Client: The target is a bacterial chorismate mutase: MADDKIEELRREIDEINDILLSLIADRQEISVAIGAIKVSRGLELYSEEREAELLEKFREDALERDLDPEYVEELMRVVLEHSRAAQRRIVGGGS

The starting nanobody, numbered sequentially along its chain, is: EVQLVESGGGLVQAGGSLRLSCVASGINIAGKLLAWYRQPPGNERDWVATIFRDDAYYADSVKGRFTVSRDNAKNTLYLQMNSLEPEDTATYYCWDERKDIWGQGTLVTVSS

Folding the sequences together gives this model.
Amino acid sequence: MADDKIEELRREIDEINDILLSLIADRQEISVAIGAIKVSRGLELYSEEREAELLEKFREDALERDLDPEYVEELMRVVLEHSRAAQRRIVGGGS
Amino acid sequence: EVQLVESGGGLVQAGGSLRLSCVASGINIAGKLLAWYRQPPGNERDWVATIFRDDAYYADSVKGRFTVSRDNAKNTLYLQMNSLEPEDTATYYCWDERKDIWGQGTLVTVSS
């Protein structure tokens, strides 16, 4: 009886996790494409100022959604780190 | 099981052309990010070109000479290489971003 309610909520979390993973995969693919564009145009892949602006925007967006801005910032720092790594793989092996 | 298989490499004189193929199995490539890389003898793997959705992007060293394309019906990625130079000599690999997998490579040798 009580296990039925927990299992139902766990299935809902599983569905959300599937969507979350799909969005992470899509974001990574777009990040790699952006990296290719930047390299083809001679642009730099990383800007400390641009990342600081993006993180501040994420904090503001978190507040609009009733999320802890510190939590969202920590999450997005990991996401941005992986985006930079994915972009560097585009040009990896070169000088 | 996902596989990428390159073909079309060979020996060609400078100024010549080759078309490389990369046949994908186990995944659908339509609209997805795929890339060509090359590894010159004794050197690291260098990025050559990327295709994503309807767009293509190129390293400076190959712009205007190389064209990446795909045929969704054949699930195949192509690299058309024109005006080949000895510096283009390398093993060419295709790469699928989603699975982070590589083909076995196909050797292109450009003689002067």

Consultant: All structures and binding outcomes here are computed predictions, not experimental measurements.

Client: What does Thr50Met do to the starting design, our reference?

Consultant: It is predicted to diminish binding. The binder's Thr50, in CDR2, rests against the target's Ala36, whereas the methionine variant has no reliable bound pose. A long side chain may not fit this close to the helix.

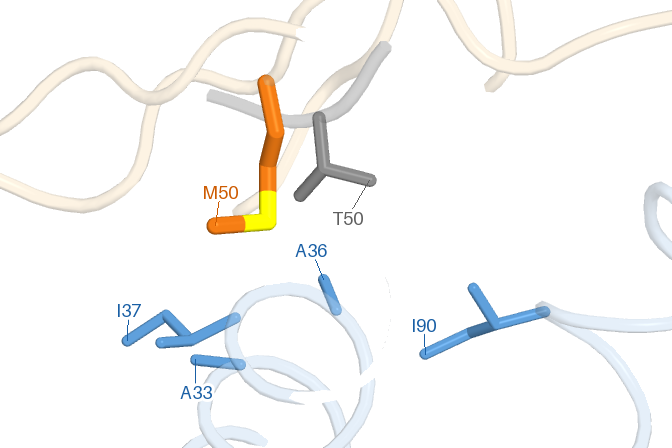
Thr50Met near target Ala33, Ala36, Ile37 and Ile90, with the old side chain gray, the new one orange and target residues blue. In every panel, a dashed line is a polar contact in that particular model; the text goes by what most predictions agree on, which may be fewer bonds.

Client: And Leu33Tyr, in CDR1?

Consultant: Predicted binding is much weaker. Leu33 lies against the target's Glu29, Val32 and Ala33, and its backbone hydrogen-bonds to Glu29. With tyrosine the model cannot place the binder confidently, perhaps because the ring crowds that patch.

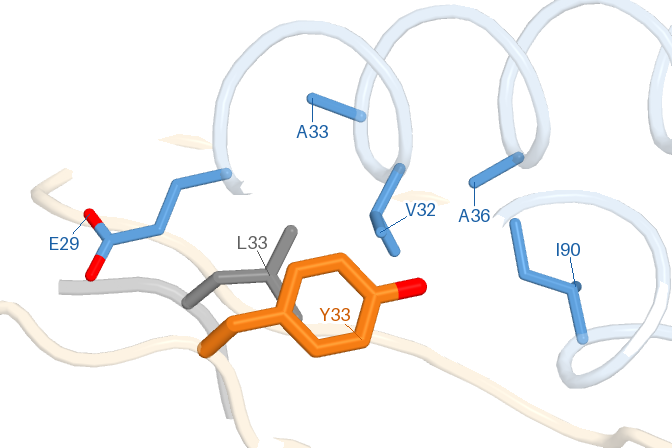
Leu33Tyr beside target Glu29, Val32 and Ala33.

Client: How does Tyr58Thr + Glu97Asp fare?

Consultant: The predicted effect is negative. Tyr58, in CDR2, only grazes the target's Ser40. Glu97, in CDR3, hydrogen-bonds to the target's Gln28 and contacts Val32 and the similarly charged Glu29. Aspartate keeps that charge with less reach, but the pose is uncertain and either substitution could be responsible.

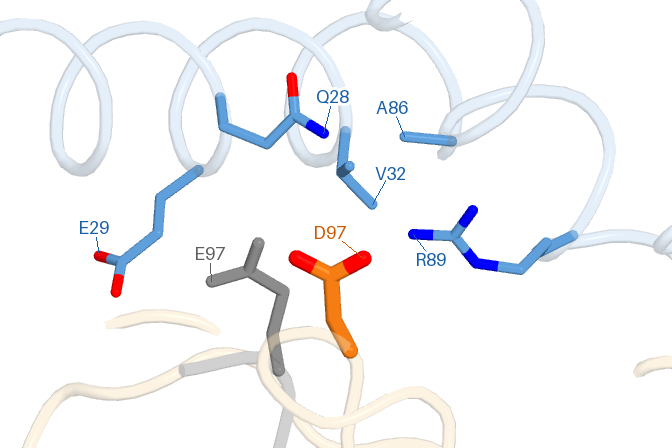
Glu97Asp near target Gln28, Glu29 and Val32.

Client: What about Leu33Ile?

Consultant: This variant is expected to be a weaker binder, and it has no dependable pose. Isoleucine matches leucine in size and hydrophobicity but branches nearer the backbone, so shape seems to matter against the target's Val32 and Ala33.

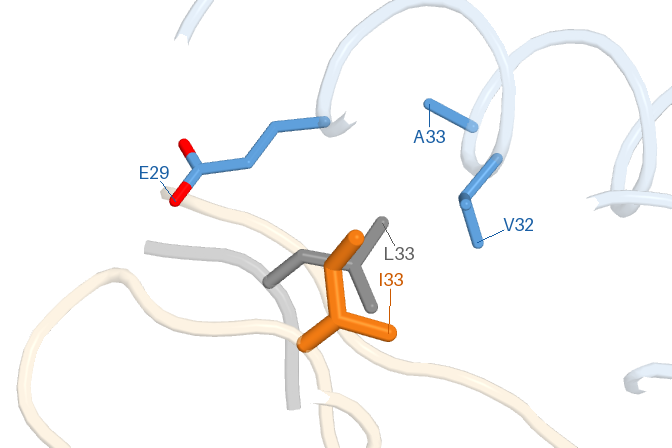
Leu33Ile with target Glu29, Val32 and Ala33.

Client: What happens with Thr50Ile + Asp100Asn?

Consultant: Predicted binding is about the same. Ile50 keeps the contact with target Ala36. In CDR3, Asp100's salt bridge to target Arg89 gives way to a faint touch from asparagine. The binder's Trp47 gains contact with Ser40, while its Leu33 loses Glu29 and its Tyr37 loses a hydrogen bond to Arg89's backbone. The salt bridge looks dispensable, though the two substitutions could offset each other.

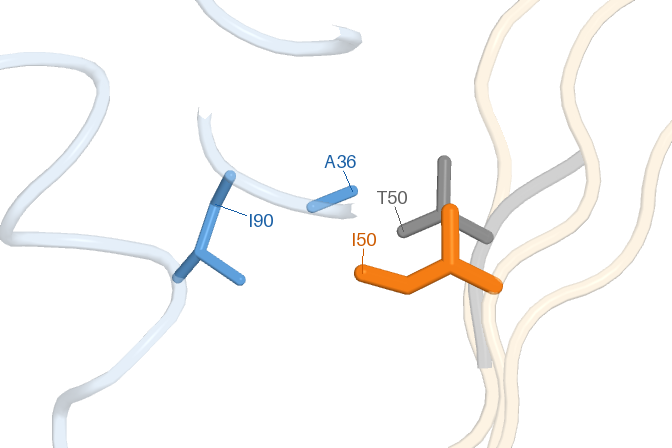
Thr50Ile beside target Ala36 and Ile90.

Client: And Thr50Val alone?

Consultant: Predicted affinity is essentially unchanged, so the starting design remains the reference. Valine touches the target's Ile90 as well as Ala36, and the binder's Tyr37 picks up target Gly93. Threonine's hydroxyl appears unnecessary, with a compact, branched side chain being enough.

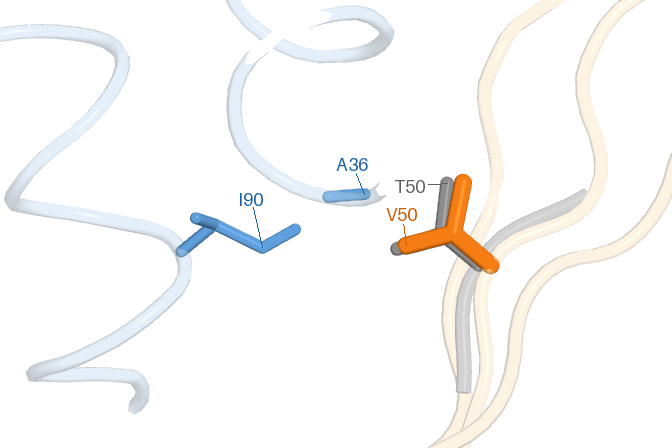
Thr50Val beside target Ala36 and Ile90.

Client: What does Leu33Lys do?

Consultant: It is expected to reduce affinity sharply. Lysine might in principle pair with the target's Glu29, but no credible pose emerges. It probably brings a charge onto the nonpolar surface of Val32 and Ala33 that leucine covers.

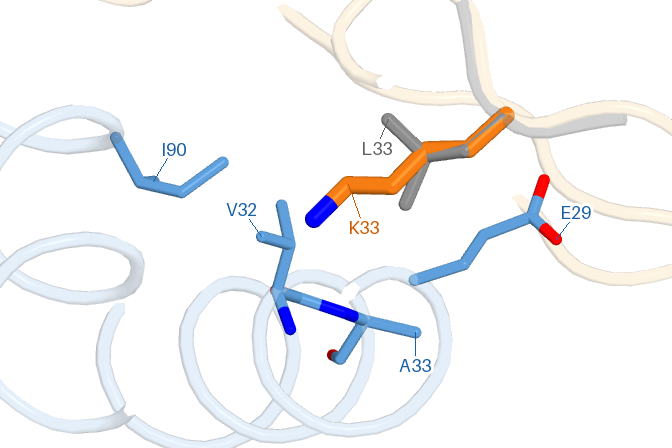
Leu33Lys laid onto the reference pose, near target Glu29, Val32 and Ala33.

Client: How about Phe52Glu + Tyr58Ser, both in CDR2?

Consultant: The predicted effect is strongly negative, and the binder's placement becomes unclear. Phe52 lies across the target's Glu29, Ile30 and Ala33, so glutamate would remove a hydrophobic ring and put acid beside acid. That is a plausible cause, but losing the ring at binder position 58 may contribute.

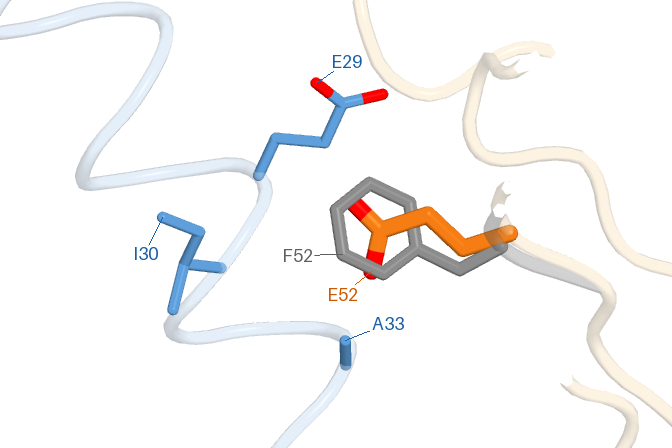
Phe52Glu laid onto the reference pose, near target Glu29, Ile30 and Ala33.

Client: What comes of Asp55Gln + Glu97Tyr?

Consultant: The pair is predicted to boost binding and becomes the reference. Position 55, in CDR2, has no lasting target contact before or after. Tyr97 gives up glutamate's hydrogen bond to target Gln28 but lies against Gln28, Glu29, Val32 and Arg89. The binder's Trp47 and the backbone of its Tyr58 also engage target Ser40. Relief of repulsion with Glu29 is a likely reason, though the two substitutions cannot be separated.

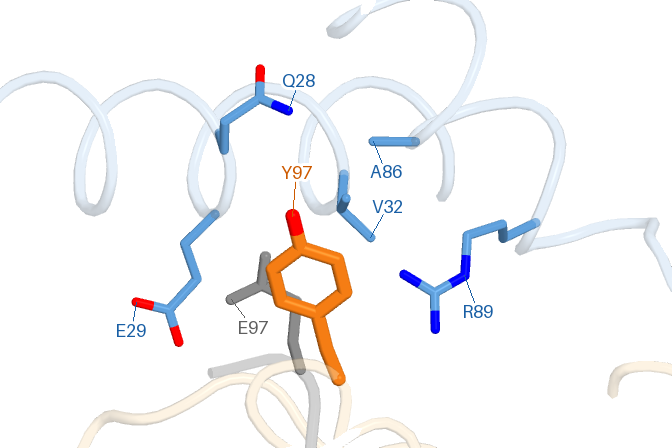
Glu97Tyr among target Gln28, Glu29, Val32 and Arg89.

Client: From there, what about Tyr57Thr + Tyr97Asp?

Consultant: Predicted binding is far weaker, with no trustworthy pose. Tyr57, in CDR2, covers the target's Ala36 and Ile37, which threonine may be too short to reach. Asp97 also swaps a ring for a negative charge near target Glu29. Either or both could hurt.

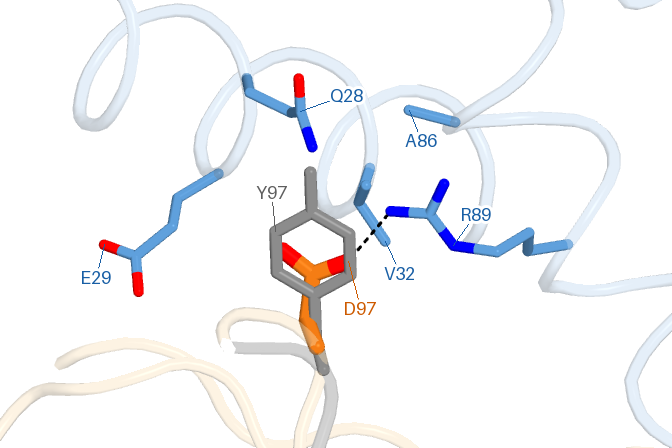
Tyr97Asp near target Gln28, Glu29, Val32 and Arg89.

Client: And Phe52Tyr?

Consultant: It makes no appreciable difference to predicted binding, and Phe52 stays. Tyrosine meets the same target residues, Glu29, Ile30 and Ala33. The ring seems to do the work, while the hydroxyl is simply tolerated.

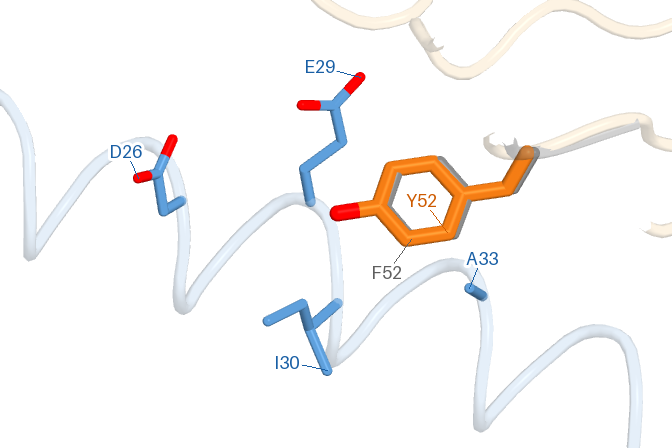
Phe52Tyr against target Glu29, Ile30 and Ala33.

Client: What does Leu33Lys do in the current reference?

Consultant: Here too it is predicted to diminish binding greatly. Leucine's fit against target Glu29, Val32 and Ala33 again gives way to an unsettled pose. Seeing this in two backgrounds supports the idea that the patch needs nonpolar cover.

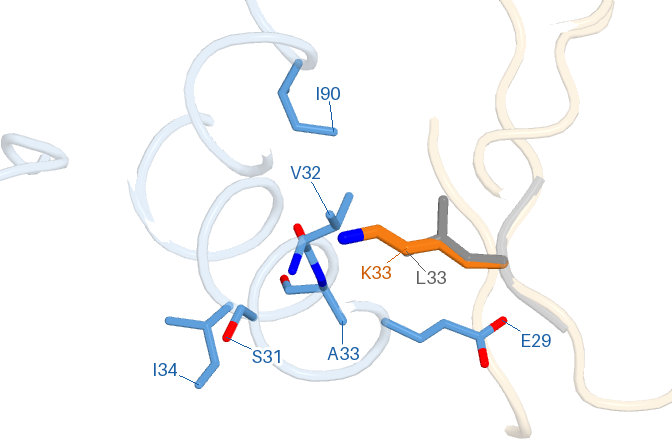
Leu33Lys laid onto the reference pose, beside target Glu29, Val32 and Ala33.

Client: How does Asp100Gln fare?

Consultant: It is expected to enhance affinity, making this the new reference. The salt bridge to target Arg89 becomes a hydrogen bond, and the binder's Trp47 loses Ser40. Meanwhile the binder's Arg98, in CDR3, settles against target Ala25 and forms salt bridges with Asp26 and Glu29. Removing a nearby acid may free Arg98 to reach them, and glutamine's length may matter too, since those bridges do not appear in the asparagine trial, which has a different background.

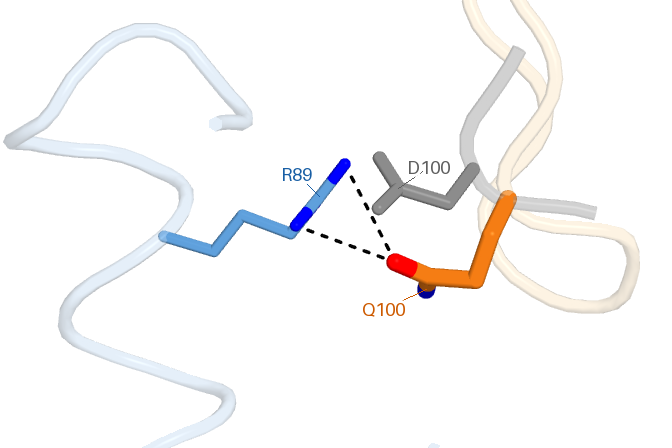
Asp100Gln beside target Arg89.

Client: What about Phe52Leu?

Consultant: This variant is expected to be a much weaker binder, and the model finds no convincing pose. Leucine is hydrophobic but lacks the flat face that phenylalanine and tyrosine present to target Glu29, Ile30 and Ala33. The site appears to need an aromatic ring.

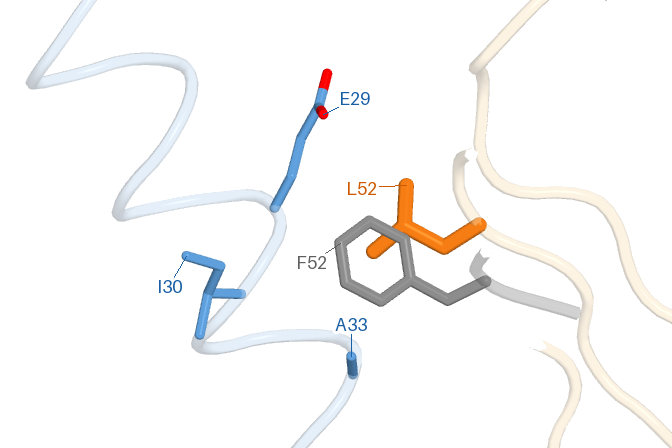
Phe52Leu near target Glu29, Ile30 and Ala33.

Client: And Tyr97Gln?

Consultant: The predicted effect is strongly positive, and this becomes the reference. Tyr97 touches target Gln28, Glu29, Val32 and Ala86, while glutamine keeps only Glu29 and Val32. The binder's Trp47 gains Ala36 and Ser40, but its Tyr37 and Gln100 lose their hydrogen bonds to Arg89, and its Arg98 packs less against Glu29. These contacts do not readily explain so large a gain. A slimmer neutral side chain may let the binder seat better.

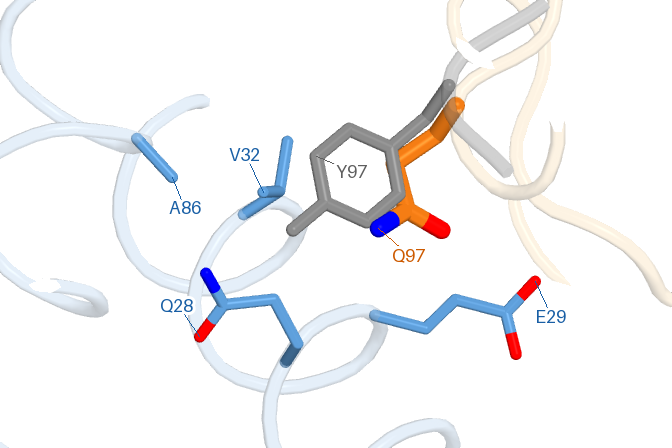
Tyr97Gln near target Gln28, Glu29, Val32 and Ala86.

Client: What happens with Tyr57Glu + Gln97Glu?

Consultant: Together they are expected to reduce affinity substantially. Glu57 still touches target Ala36 and Ile37 and adds a hydrogen bond to Ser40. Glu97 hydrogen-bonds to target Gln28, and the binder's Lys32 pairs with Glu29. However, the binder's Arg98 loses Ala25 and Asp26, and its Arg45 loses a hydrogen bond to Gly93's backbone. Both new acids sit awkwardly, one on nonpolar surface and one beside Glu29, which may outweigh the added bonds. Neither can be singled out.

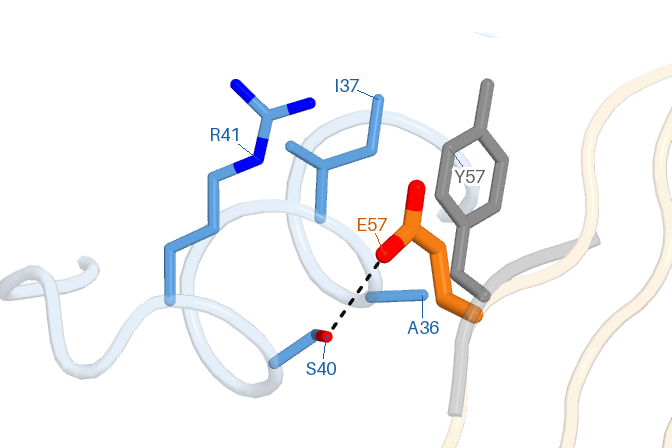
Tyr57Glu beside target Ala36, Ile37 and Ser40.

Client: What does Arg98Lys do?

Consultant: Predicted binding is much weaker, so Arg98 stays. Arginine rests on target Ala25 and bridges Asp26 and Glu29, whereas lysine holds no stable contact. The binder's Tyr37 and Arg45 also let go of target Gly94 and Gly93, respectively. Charge alone seems insufficient, probably because arginine's longer reach and broad guanidinium group let it engage both acids.

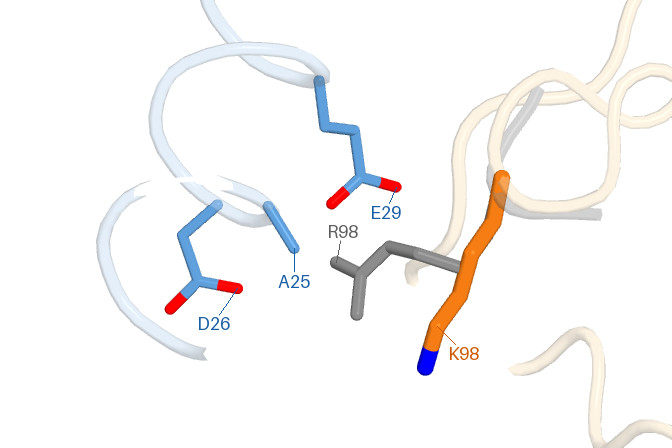
Arg98Lys near target Ala25, Asp26 and Glu29.

Client: Which design is best overall?

Consultant: The one carrying Asp55Gln + Glu97Gln + Asp100Gln. It is expected to be a much stronger binder than the start, and its interface is modelled with confidence.

Its sequence is: EVQLVESGGGLVQAGGSLRLSCVASGINIAGKLLAWYRQPPGNERDWVATIFRDQAYYADSVKGRFTVSRDNAKNTLYLQMNSLEPEDTATYYCWDQRKQIWGQGTLVTVSS

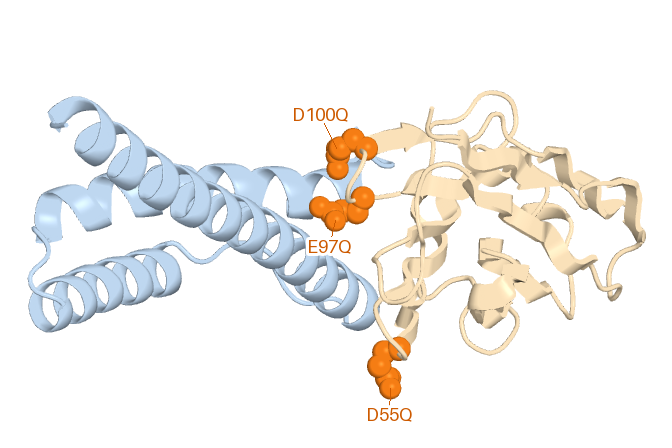
The whole final complex, with the target pale blue, the binder pale orange and side chains that differ from the start as orange spheres.

Client: So what does this target want from a binder?

Consultant: The predictions favor close nonpolar cover of the target's helix from Glu29 to Ile37. On the binder, that means leucine at 33, an aromatic ring at 52 and a compact, branched residue such as threonine or valine at 50. Tyrosine at 57 is worth keeping, though it is only ever replaced alongside another substitution. Framework residues complete the modelled interface: Trp47 meets target Ala36, Val39, Ser40 and Ile90, Lys63 bonds to Ser40, and Tyr37, Arg45 and Trp102 contact the glycine tail.

In CDR3, the predictions favor arginine at 98 for the target's Asp26 and Glu29, with neutral glutamine at 97 and 100. They argue against acids near Glu29, methionine at 50, leucine at 52, lysine at 98, and tyrosine, isoleucine or lysine at 33.